The target is a GST N-terminal domain-containing protein from a Solirubrobacterales bacterium.

Target sequence: MSTKLHTCGASWLKIDAHPCWTVEKALNERGVDYEAVRGPTYPRSRRKAIEEHTNQRLLPVIETADGTWIREDSKVLIERINTGEFD

Starting binder: GFSEEELEEIRRRFEFIAKNKRELLDRGSRELFDRIEELLDRAARVGWDPEELRQVLRRMENIKSRKEVLRAAEDILEVIESFIDTKEKELSQ

Predicted starting complex, target first:
Amino acid sequence: MSTKLHTCGASWLKIDAHPCWTVEKALNERGVDYEAVRGPTYPRSRRKAIEEHTNQRLLPVIETADGTWIREDSKVLIERINTGEFD
Amino acid sequence: GFSEEELEEIRRRFEFIAKNKRELLDRGSRELFDRIEELLDRAARVGWDPEELRQVLRRMENIKSRKEVLRAAEDILEVIESFIDTKEKELSQ
Repeated sequence: MSTKLHTCGASWLKIDAHPCWTVEKALNERGVDYEAVRGPTYPRSRRKAIEEHTNQRLLPVIETADGTWIREDSKVLIERINTGEFD
Repeated sequence: GFSEEELEEIRRRFEFIAKNKRELLDRGSRELFDRIEELLDRAARVGWDPEELRQVLRRMENIKSRKEVLRAAEDILEVIESFIDTKEKELSQ
């Protein structure tokens, strides 16, 4: 199973202000093998799977190959990516 | 960050887009546009790059369908709210 990035549907907004994009960019730059899973962008209440697995509605969320769902601030996720945690 | 002059330019540009897309805006799209406009000042105060926002507005100007306008508004609103949430959380430490 590969790492999954749960991200919003706003894939056209490839800008630094977009937290989902910044995490995806970090995965790409690190060369991590991952699958992008596009969830509902709006409203946040449509994010049933995210809410079920993380007890909150925010994106992005990394789902590890062993099935752990990680919700952290984008800067923290980027730091963890850059240490090779998801290689 | 935004200067006051840059922020006023962005507001005028956003208003121009809303006016030009008038025939494509239904009640839902209009409500989302109103919400985005409300958040522009807050996004600027927490450090949104003016060039990135200009890029977003340029993409919006090219939208030709009602469905695309609604989706773009939803996408932009989510991104701006997420950015504000993240930056305000960082500043509250």

Every structure and outcome here is computed, with effects judged by comparing predicted interfaces rather than by measurement.

## Round 1: E52S/E90D

We begin with the binder's Glu52, in helix 3, which lies against the target's Ile15 and Asp16, close to the latter's negative charge, and hydrogen-bonds to the backbone of Asp16 and Ala17. Our Glu90, in helix 4, grazes the target's Lys75.

Predicted binding is sharply reduced, and the starting design remains the baseline. No reliable complex emerges. Serine may be too small to cover Ile15, though either change could be responsible.

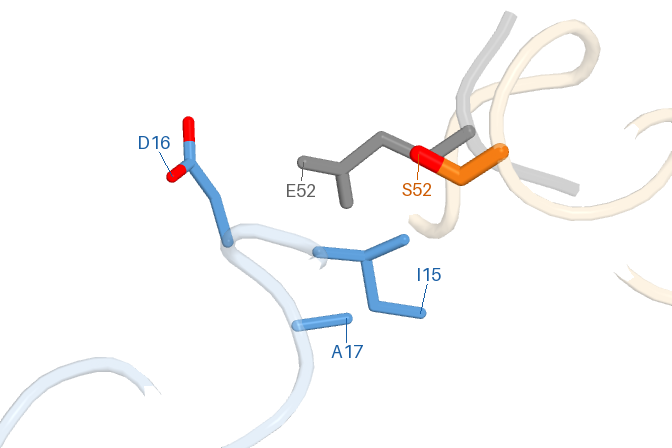
E52S beside the target's Ile15, Asp16 and Ala17, with the old side chain gray, the new one orange and target residues blue. These views use one predicted model apiece and draw its polar contacts as dashes; the text goes by what most predictions agree on, which may be fewer bonds.

## Round 2: L32M/V79T

Our Leu32, in helix 2, rests on the target's Tyr42, while Val79, in helix 4, meets its Leu13 and His18.

The modelled interaction gets weaker. Both replacements keep the same partners, so contacts alone don't explain it. Possibly threonine's hydroxyl is unwelcome beside the greasy Leu13.

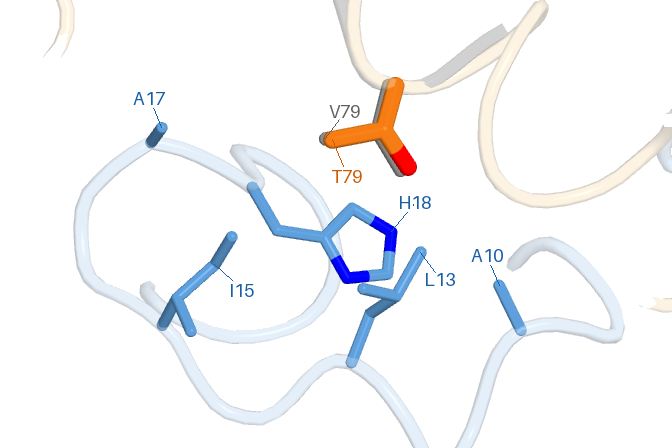
V79T with the target's Leu13, Ala17 and His18.

## Round 3: E52R/R71H

Now we reverse the charge of the binder's Glu52, beside target Ile15 and Asp16. We also replace our Arg71, in helix 4, which hydrogen-bonds to the backbone of the target's Gly9.

Predicted affinity falls steeply. The binder has no dependable placement, so we cannot inspect new contacts. Offering Asp16 an opposite charge is apparently not enough in this combination.

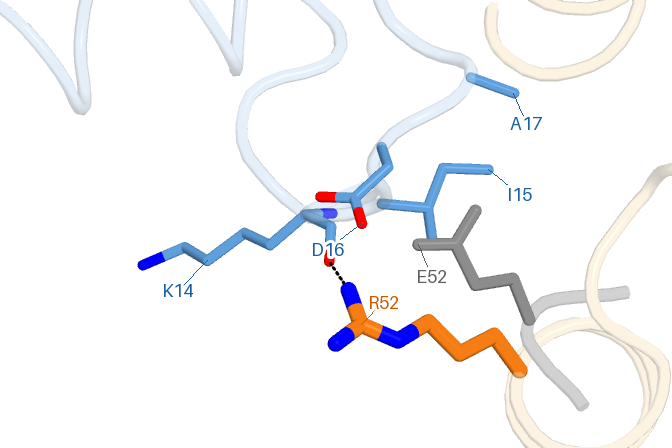
E52R near the target's Ile15, Asp16 and Ala17.

## Round 4: D75I/E78W

Two acids in helix 4 become hydrophobic. Our Asp75 touches the target's Ala10 and Trp12, hydrogen-bonding to the latter. Our Glu78 sits against its Thr41 and forms salt bridges with Arg44 and Arg47.

The modelled interface deteriorates badly, leaving no trustworthy arrangement. Neither new side chain can pair with an arginine's charge or accept a hydrogen bond as the acids do, which is a likely cause.

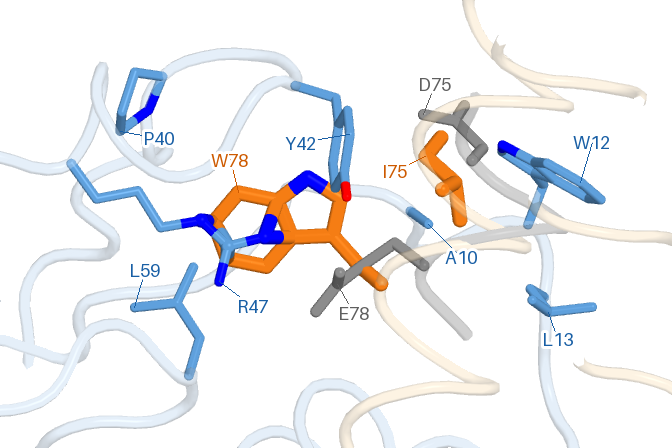
D75I/E78W among the target's Ala10, Trp12, Tyr42 and Arg47.

## Round 5: V79G/F83L

Here we change the binder's Val79, which contacts target Leu13 and His18, and Phe83, one helical turn along, which covers target Ala17.

This variant is expected to be a much weaker binder, and its position on the target is uncertain. Glycine removes the packing side chain and tends to loosen helices, so it is a plausible culprit.

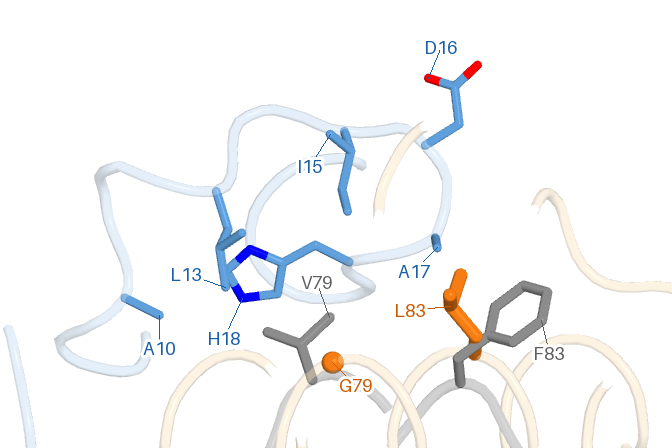
V79G/F83L laid onto the earlier design's pose, near the target's Leu13, Ala17 and His18.

## Round 6: W48V/F83L

Our Trp48 reaches from a loop to the target's Ile15 and Ala17, and our Phe83 also touches Ala17.

Predicted binding is reduced. Leu83 still reaches Ala17, but Val48 makes no lasting contact. Nearby, our Glu52 leaves Ile15, while our Gln55 picks up backbone hydrogen bonds to Asp16 and Ala17. Less nonpolar cover on this target loop may be the cost.

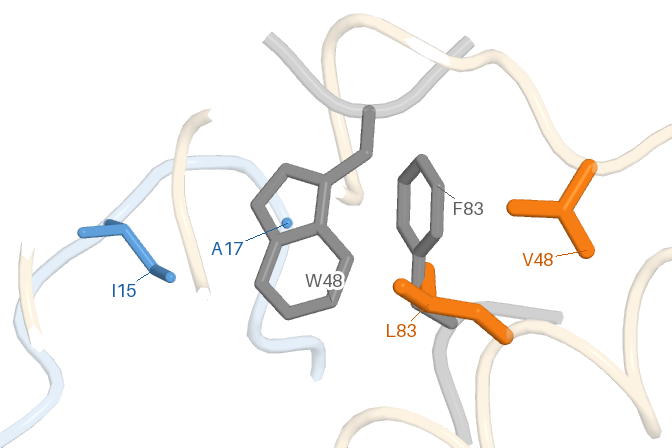
W48V/F83L beside the target's Ile15 and Ala17.

## Round 7: E81Q/F83R

In helix 4, our Glu81 only brushes the target's Arg44, and Phe83 leans on its Ala17.

Predicted affinity falls, although Gln81 and Arg83 keep those same contacts. Perhaps a charged group suits the alanine poorly, or neutralizing position 81 weakens a longer-range attraction to Arg44.

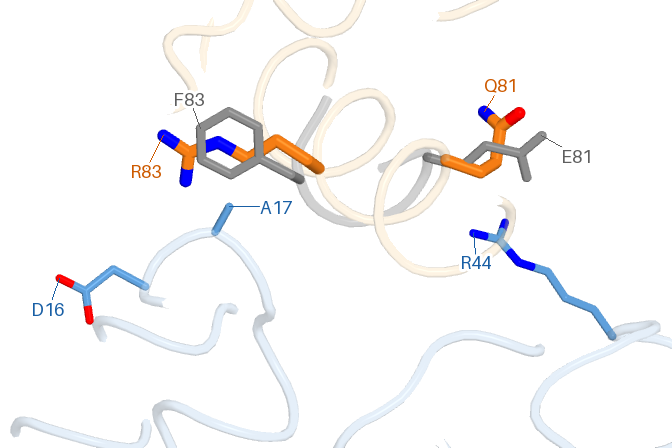
E81Q/F83R with the target's Asp16, Ala17 and Arg44.

## Round 8: L32K/E78T

Take the binder's Leu32, on target Tyr42, together with Glu78, which touches target Thr41 and pairs with Arg44 and Arg47.

The modelled interaction gets far weaker. Lys32 stays on Tyr42, and Thr78 hydrogen-bonds to the backbone of Thr41. But both salt bridges vanish, as does our Ser82's hydrogen bond to Arg44. One neutral bond probably cannot replace that charged network.

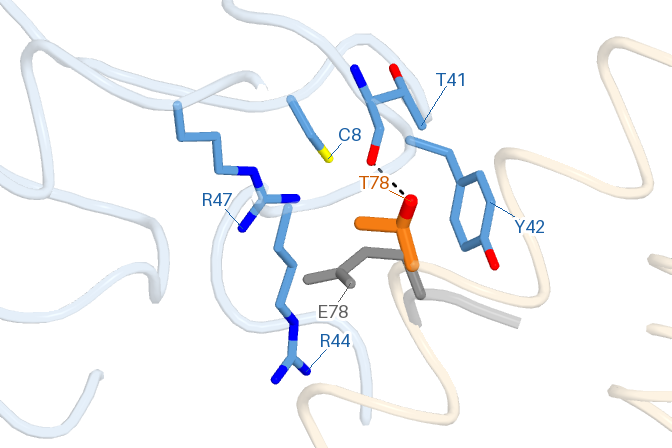
E78T near the target's Thr41, Arg44 and Arg47.

## Round 9: E52N/E78F

This round replaces two binder glutamates: Glu52, along target residues Ile15 to Ala17, and Glu78, between target Arg44 and Arg47.

We see a large drop in predicted affinity, with no credible docking. A phenyl ring cannot balance the arginines' charge, which fits the other replacements at 78, though Asn52 may contribute.

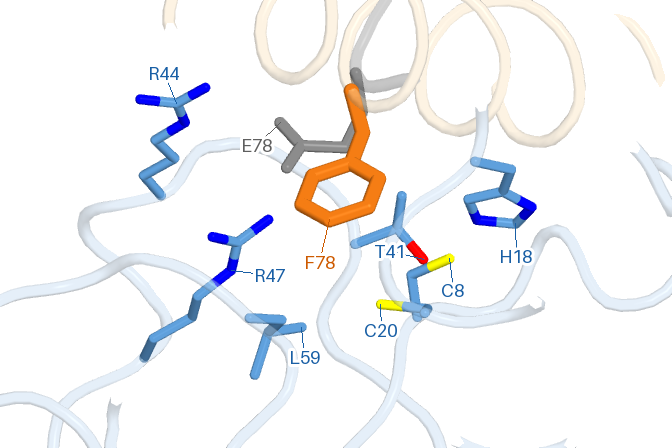
E78F with the target's Thr41, Arg44 and Arg47.

## Round 10: E78I/D85N

Our Glu78 bridges to the target's Arg44 and Arg47, and Asp85, two turns along helix 4, also pairs with Arg44.

Predicted binding is greatly reduced. Neither new residue holds a contact, and a fresh hydrogen bond from our Arg59 to the backbone of target Trp12 does not compensate. The arginines seem to need acidic partners.

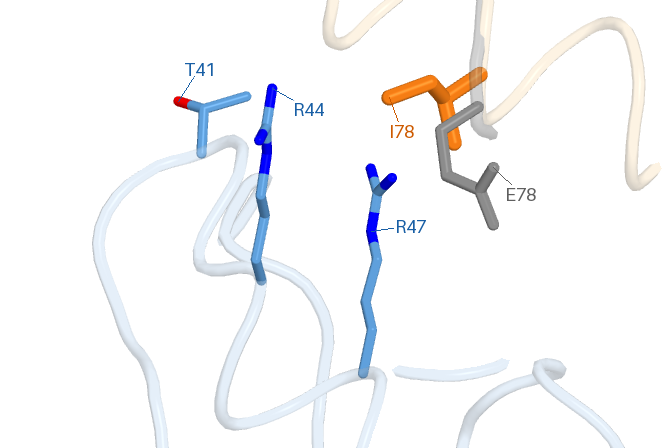
E78I facing the target's Thr41, Arg44 and Arg47.

## Round 11: F83M/T86E

Still in helix 4, our Phe83 lies on the target's Ala17, while Thr86 scarcely reaches its Pro19.

The modelled interface improves greatly, and this becomes the baseline. Met83 keeps the Ala17 contact. Glu86 now lies against the target's Pro19, Asp73 and Ser74, and hydrogen-bonds to both the backbone and side chain of Ser74. Those bonds plausibly outweigh the like charge of Asp73, though we cannot separate their effect from the methionine's.

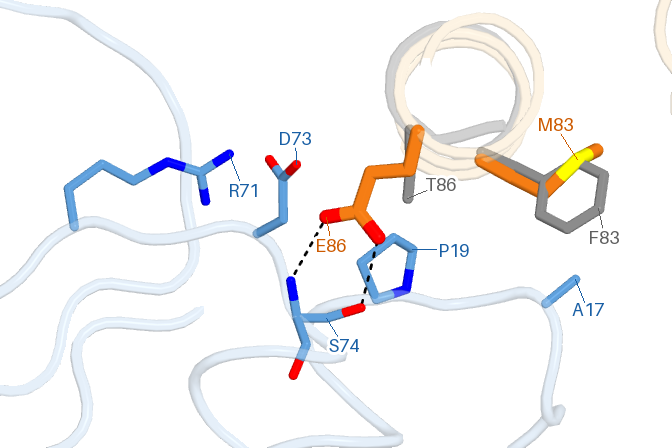
F83M/T86E with the target's Ala17, Pro19, Asp73 and Ser74.

## Round 12: E86K/K87Y

We change the binder's new Glu86, hydrogen-bonded to target Ser74, and its neighbor Lys87, which sits near the like charge of target Lys75.

Predicted affinity drops a long way. Lys86 keeps a hydrogen bond to Ser74 but loses the backbone bond and the packing, and Tyr87 finds no stable partner. Our Lys89 also loses its salt bridge to target Asp73. This site likely prefers a hydrogen-bond acceptor, which lysine's charged tip cannot be.

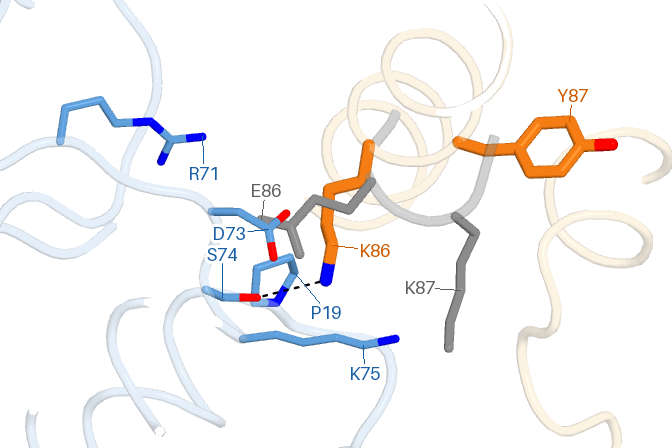
E86K/K87Y near the target's Pro19, Asp73, Ser74 and Lys75.

## Round 13: E52L/K89R

Our Glu52 touches target Ile15 and bonds to the backbone of Asp16 and Ala17, close to the aspartate's charge. Our Lys89, late in helix 4, pairs with target Asp73.

Predicted binding is improved, and both changes join the baseline. Leu52 gives up the hydrogen bonds and nestles against the target's Leu13 and Ile15. Our Glu51 now reaches Ile15, and our Gln55 bonds to the backbone of target Lys14. Arg89 keeps the Asp73 salt bridge despite approaching the target's Arg71. Hydrophobic packing and relief of repulsion at 52 could explain the gain, but Arg89 may share the credit.

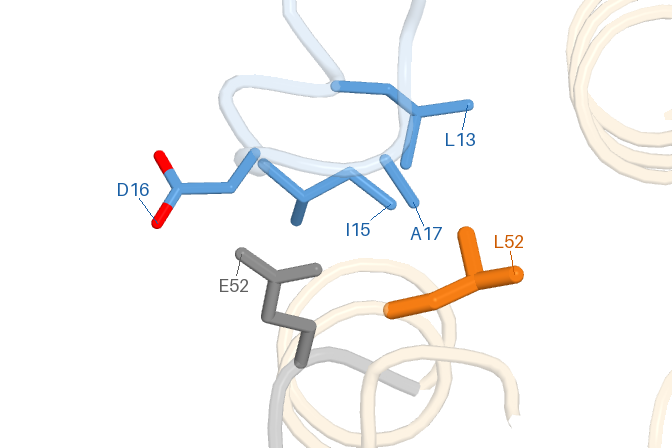
E52L beside the target's Leu13, Ile15 and Asp16.

## Round 14: R59A/N62T

In helix 3, our Arg59 lies against the target's Trp12, and Asn62 has no regular partner.

The modelled interaction weakens severely. Ala59 and Thr62 only skim Trp12, and our Glu51, Leu52 and Gln55 each lose a contact with the same target loop. Arginine's long side chain may help seat this helix against the indole ring.

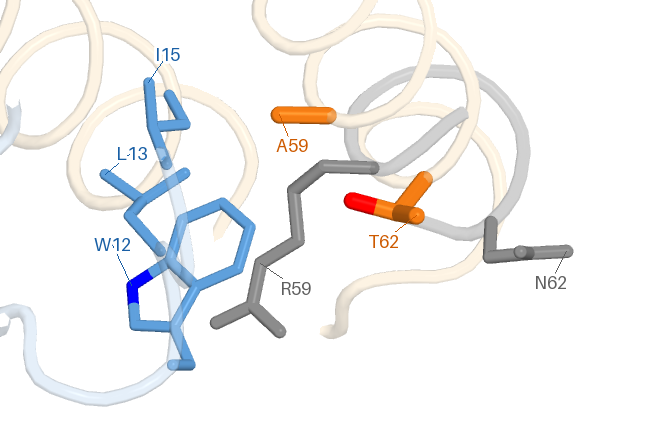
R59A/N62T near the target's Trp12, Leu13 and Ile15, with the old binder laid onto the new pose.

## Round 15: Q55E/A72K

Our Gln55, in helix 3, touches target Lys14 and hydrogen-bonds to its backbone. Our Ala72, in helix 4, is at the fringe of target Trp12.

The result is expected to be a weaker binder. Lys72 gains packing on Trp12, but Glu55 moves to Ile15, and our Leu52 loses both Leu13 and Ile15. Glutamate cannot donate a hydrogen bond as glutamine can, which may unseat helix 3.

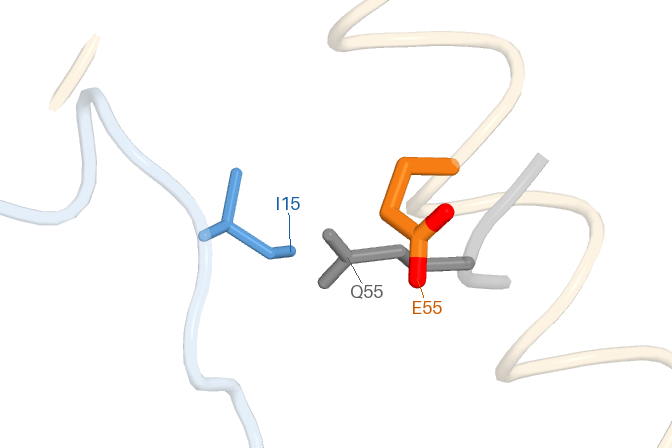
Q55E by the target's Ile15, with the old binder laid onto the new pose.

## Round 16: Q55E/R59A

These changes affect successive turns of helix 3: our Gln55, bonded to target Lys14, and Arg59, resting on target Trp12.

The modelled interface deteriorates sharply. Ala59 does contact Trp12, but Glu55 hardly reaches Ile15, and our Leu52 slips off Leu13. Losing the backbone bond and the long arginine together probably loosens the helix's grip.

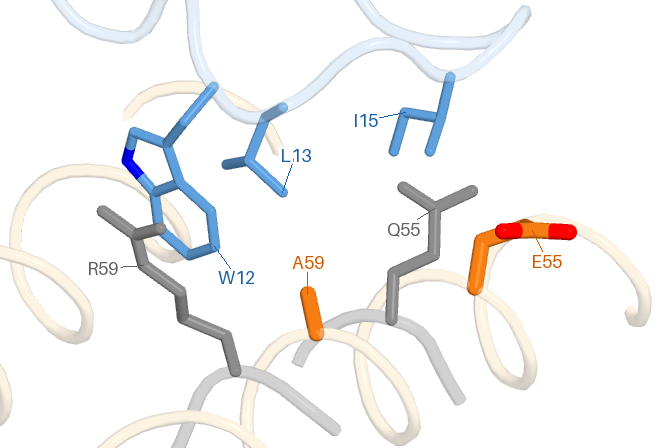
Q55E/R59A with the target's Trp12, Leu13 and Ile15, the old binder laid onto the new pose.

## Round 17: Q55E/M60A

Again we replace the binder's Gln55, the partner of target Lys14, this time alongside Met60, a helix 3 residue with no consistent target contact.

Predicted affinity falls heavily. Glu55 merely grazes target Trp12, Leu13 and Ile15, and Ala60 stays clear. Farther away, our Glu86 loses a salt bridge it makes to the target's Arg71 in the baseline. The missing Lys14 bond is again a suspect, though shrinking Met60 might disturb the binder's own packing.

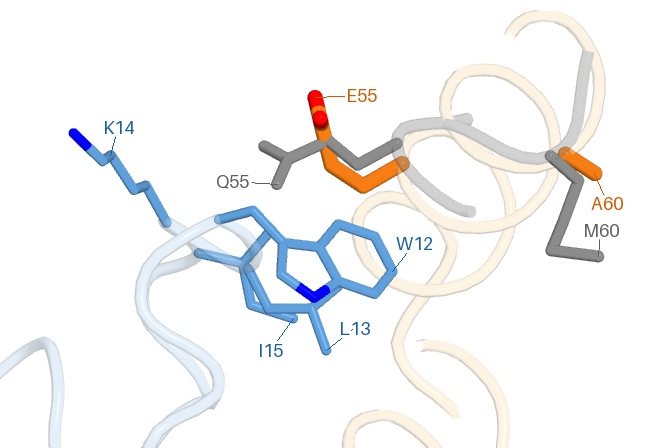
Q55E/M60A near the target's Trp12, Leu13, Lys14 and Ile15.

## Round 18: V79N/M83V

Back in helix 4, our Val79 contacts the target's Leu13 and His18, and Met83 its Ala17.

Predicted binding is drastically reduced, and no convincing complex forms. Asparagine brings a polar amide to a largely nonpolar contact, and valine has less reach than methionine. Either could spoil the fit.

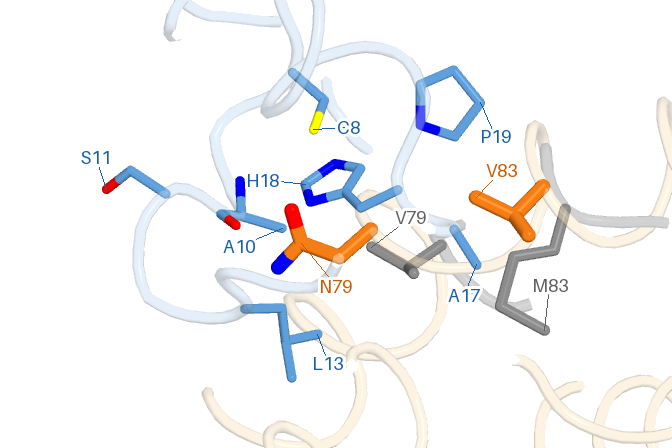
V79N/M83V laid onto the earlier design's pose, near the target's Leu13, Ala17 and His18.

## Round 19: D75P/K87L

Our Asp75 touches target Ala10 and hydrogen-bonds to Trp12, while our Lys87 lies near target Lys75.

The modelled interaction gets much weaker. Pro75 has only glancing contact with the target's Ala10 and Thr41, and Leu87 has no steady partner. Proline forfeits the Trp12 bond and may distort helix 4, which could explain why contacts also disappear at our Leu32, Glu51 and Leu52.

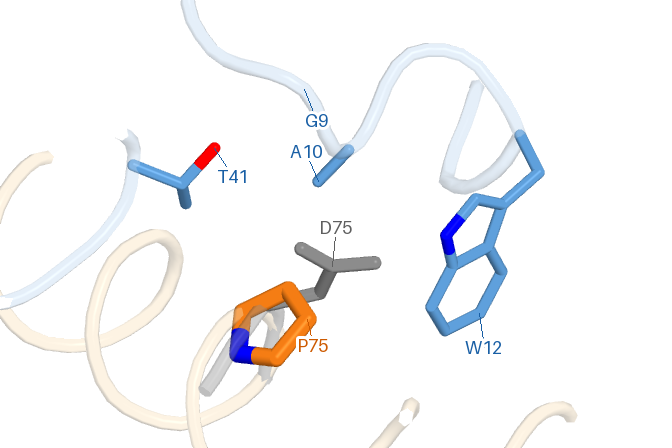
D75P with the target's Ala10, Trp12 and Thr41.

## What this target wants

The best design comes from round 13 and carries E52L/F83M/T86E/K89R. Its interface is confidently modelled, and its predicted binding is far better than the starting design's.

Final binder: GFSEEELEEIRRRFEFIAKNKRELLDRGSRELFDRIEELLDRAARVGWDPELLRQVLRRMENIKSRKEVLRAAEDILEVIESMIDEKERELSQ

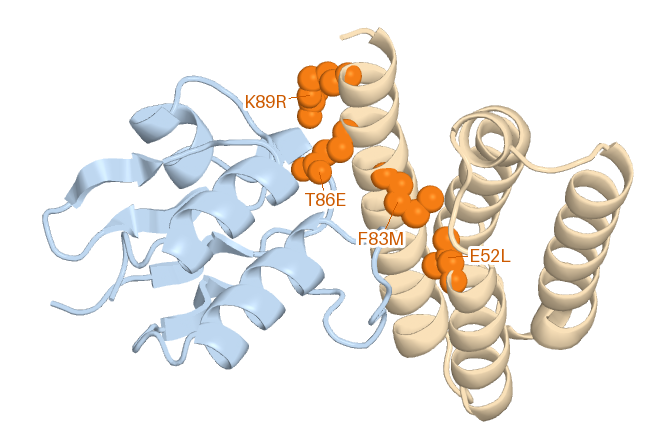
The final complex, with the target pale blue, the binder pale orange and the side chains that differ from the start as orange spheres.

Because the changes come in pairs, preferences at single positions remain inferences. The predictions favor an interface carried by helix 4, with acids at binder positions 78 and 85 facing the target's Arg44 and Arg47. They also favor the binder's Asp75 bonding to target Trp12, Glu86 reaching target Ser74 and Arg71, and a basic residue at 89 for target Asp73.

Along the target's loop from Trp12 to His18, they favor nonpolar side chains at binder positions 52, 79 and 83, here leucine, valine and methionine. Helix 3 appears to benefit from a hydrogen-bond donor at 55 for the Lys14 backbone and a long side chain at 59 over Trp12.

The predictions argue against removing the acids at 75 and 78, putting polar residues or glycine at 79, shrinking 59, or placing glutamate at 55 or lysine at 86.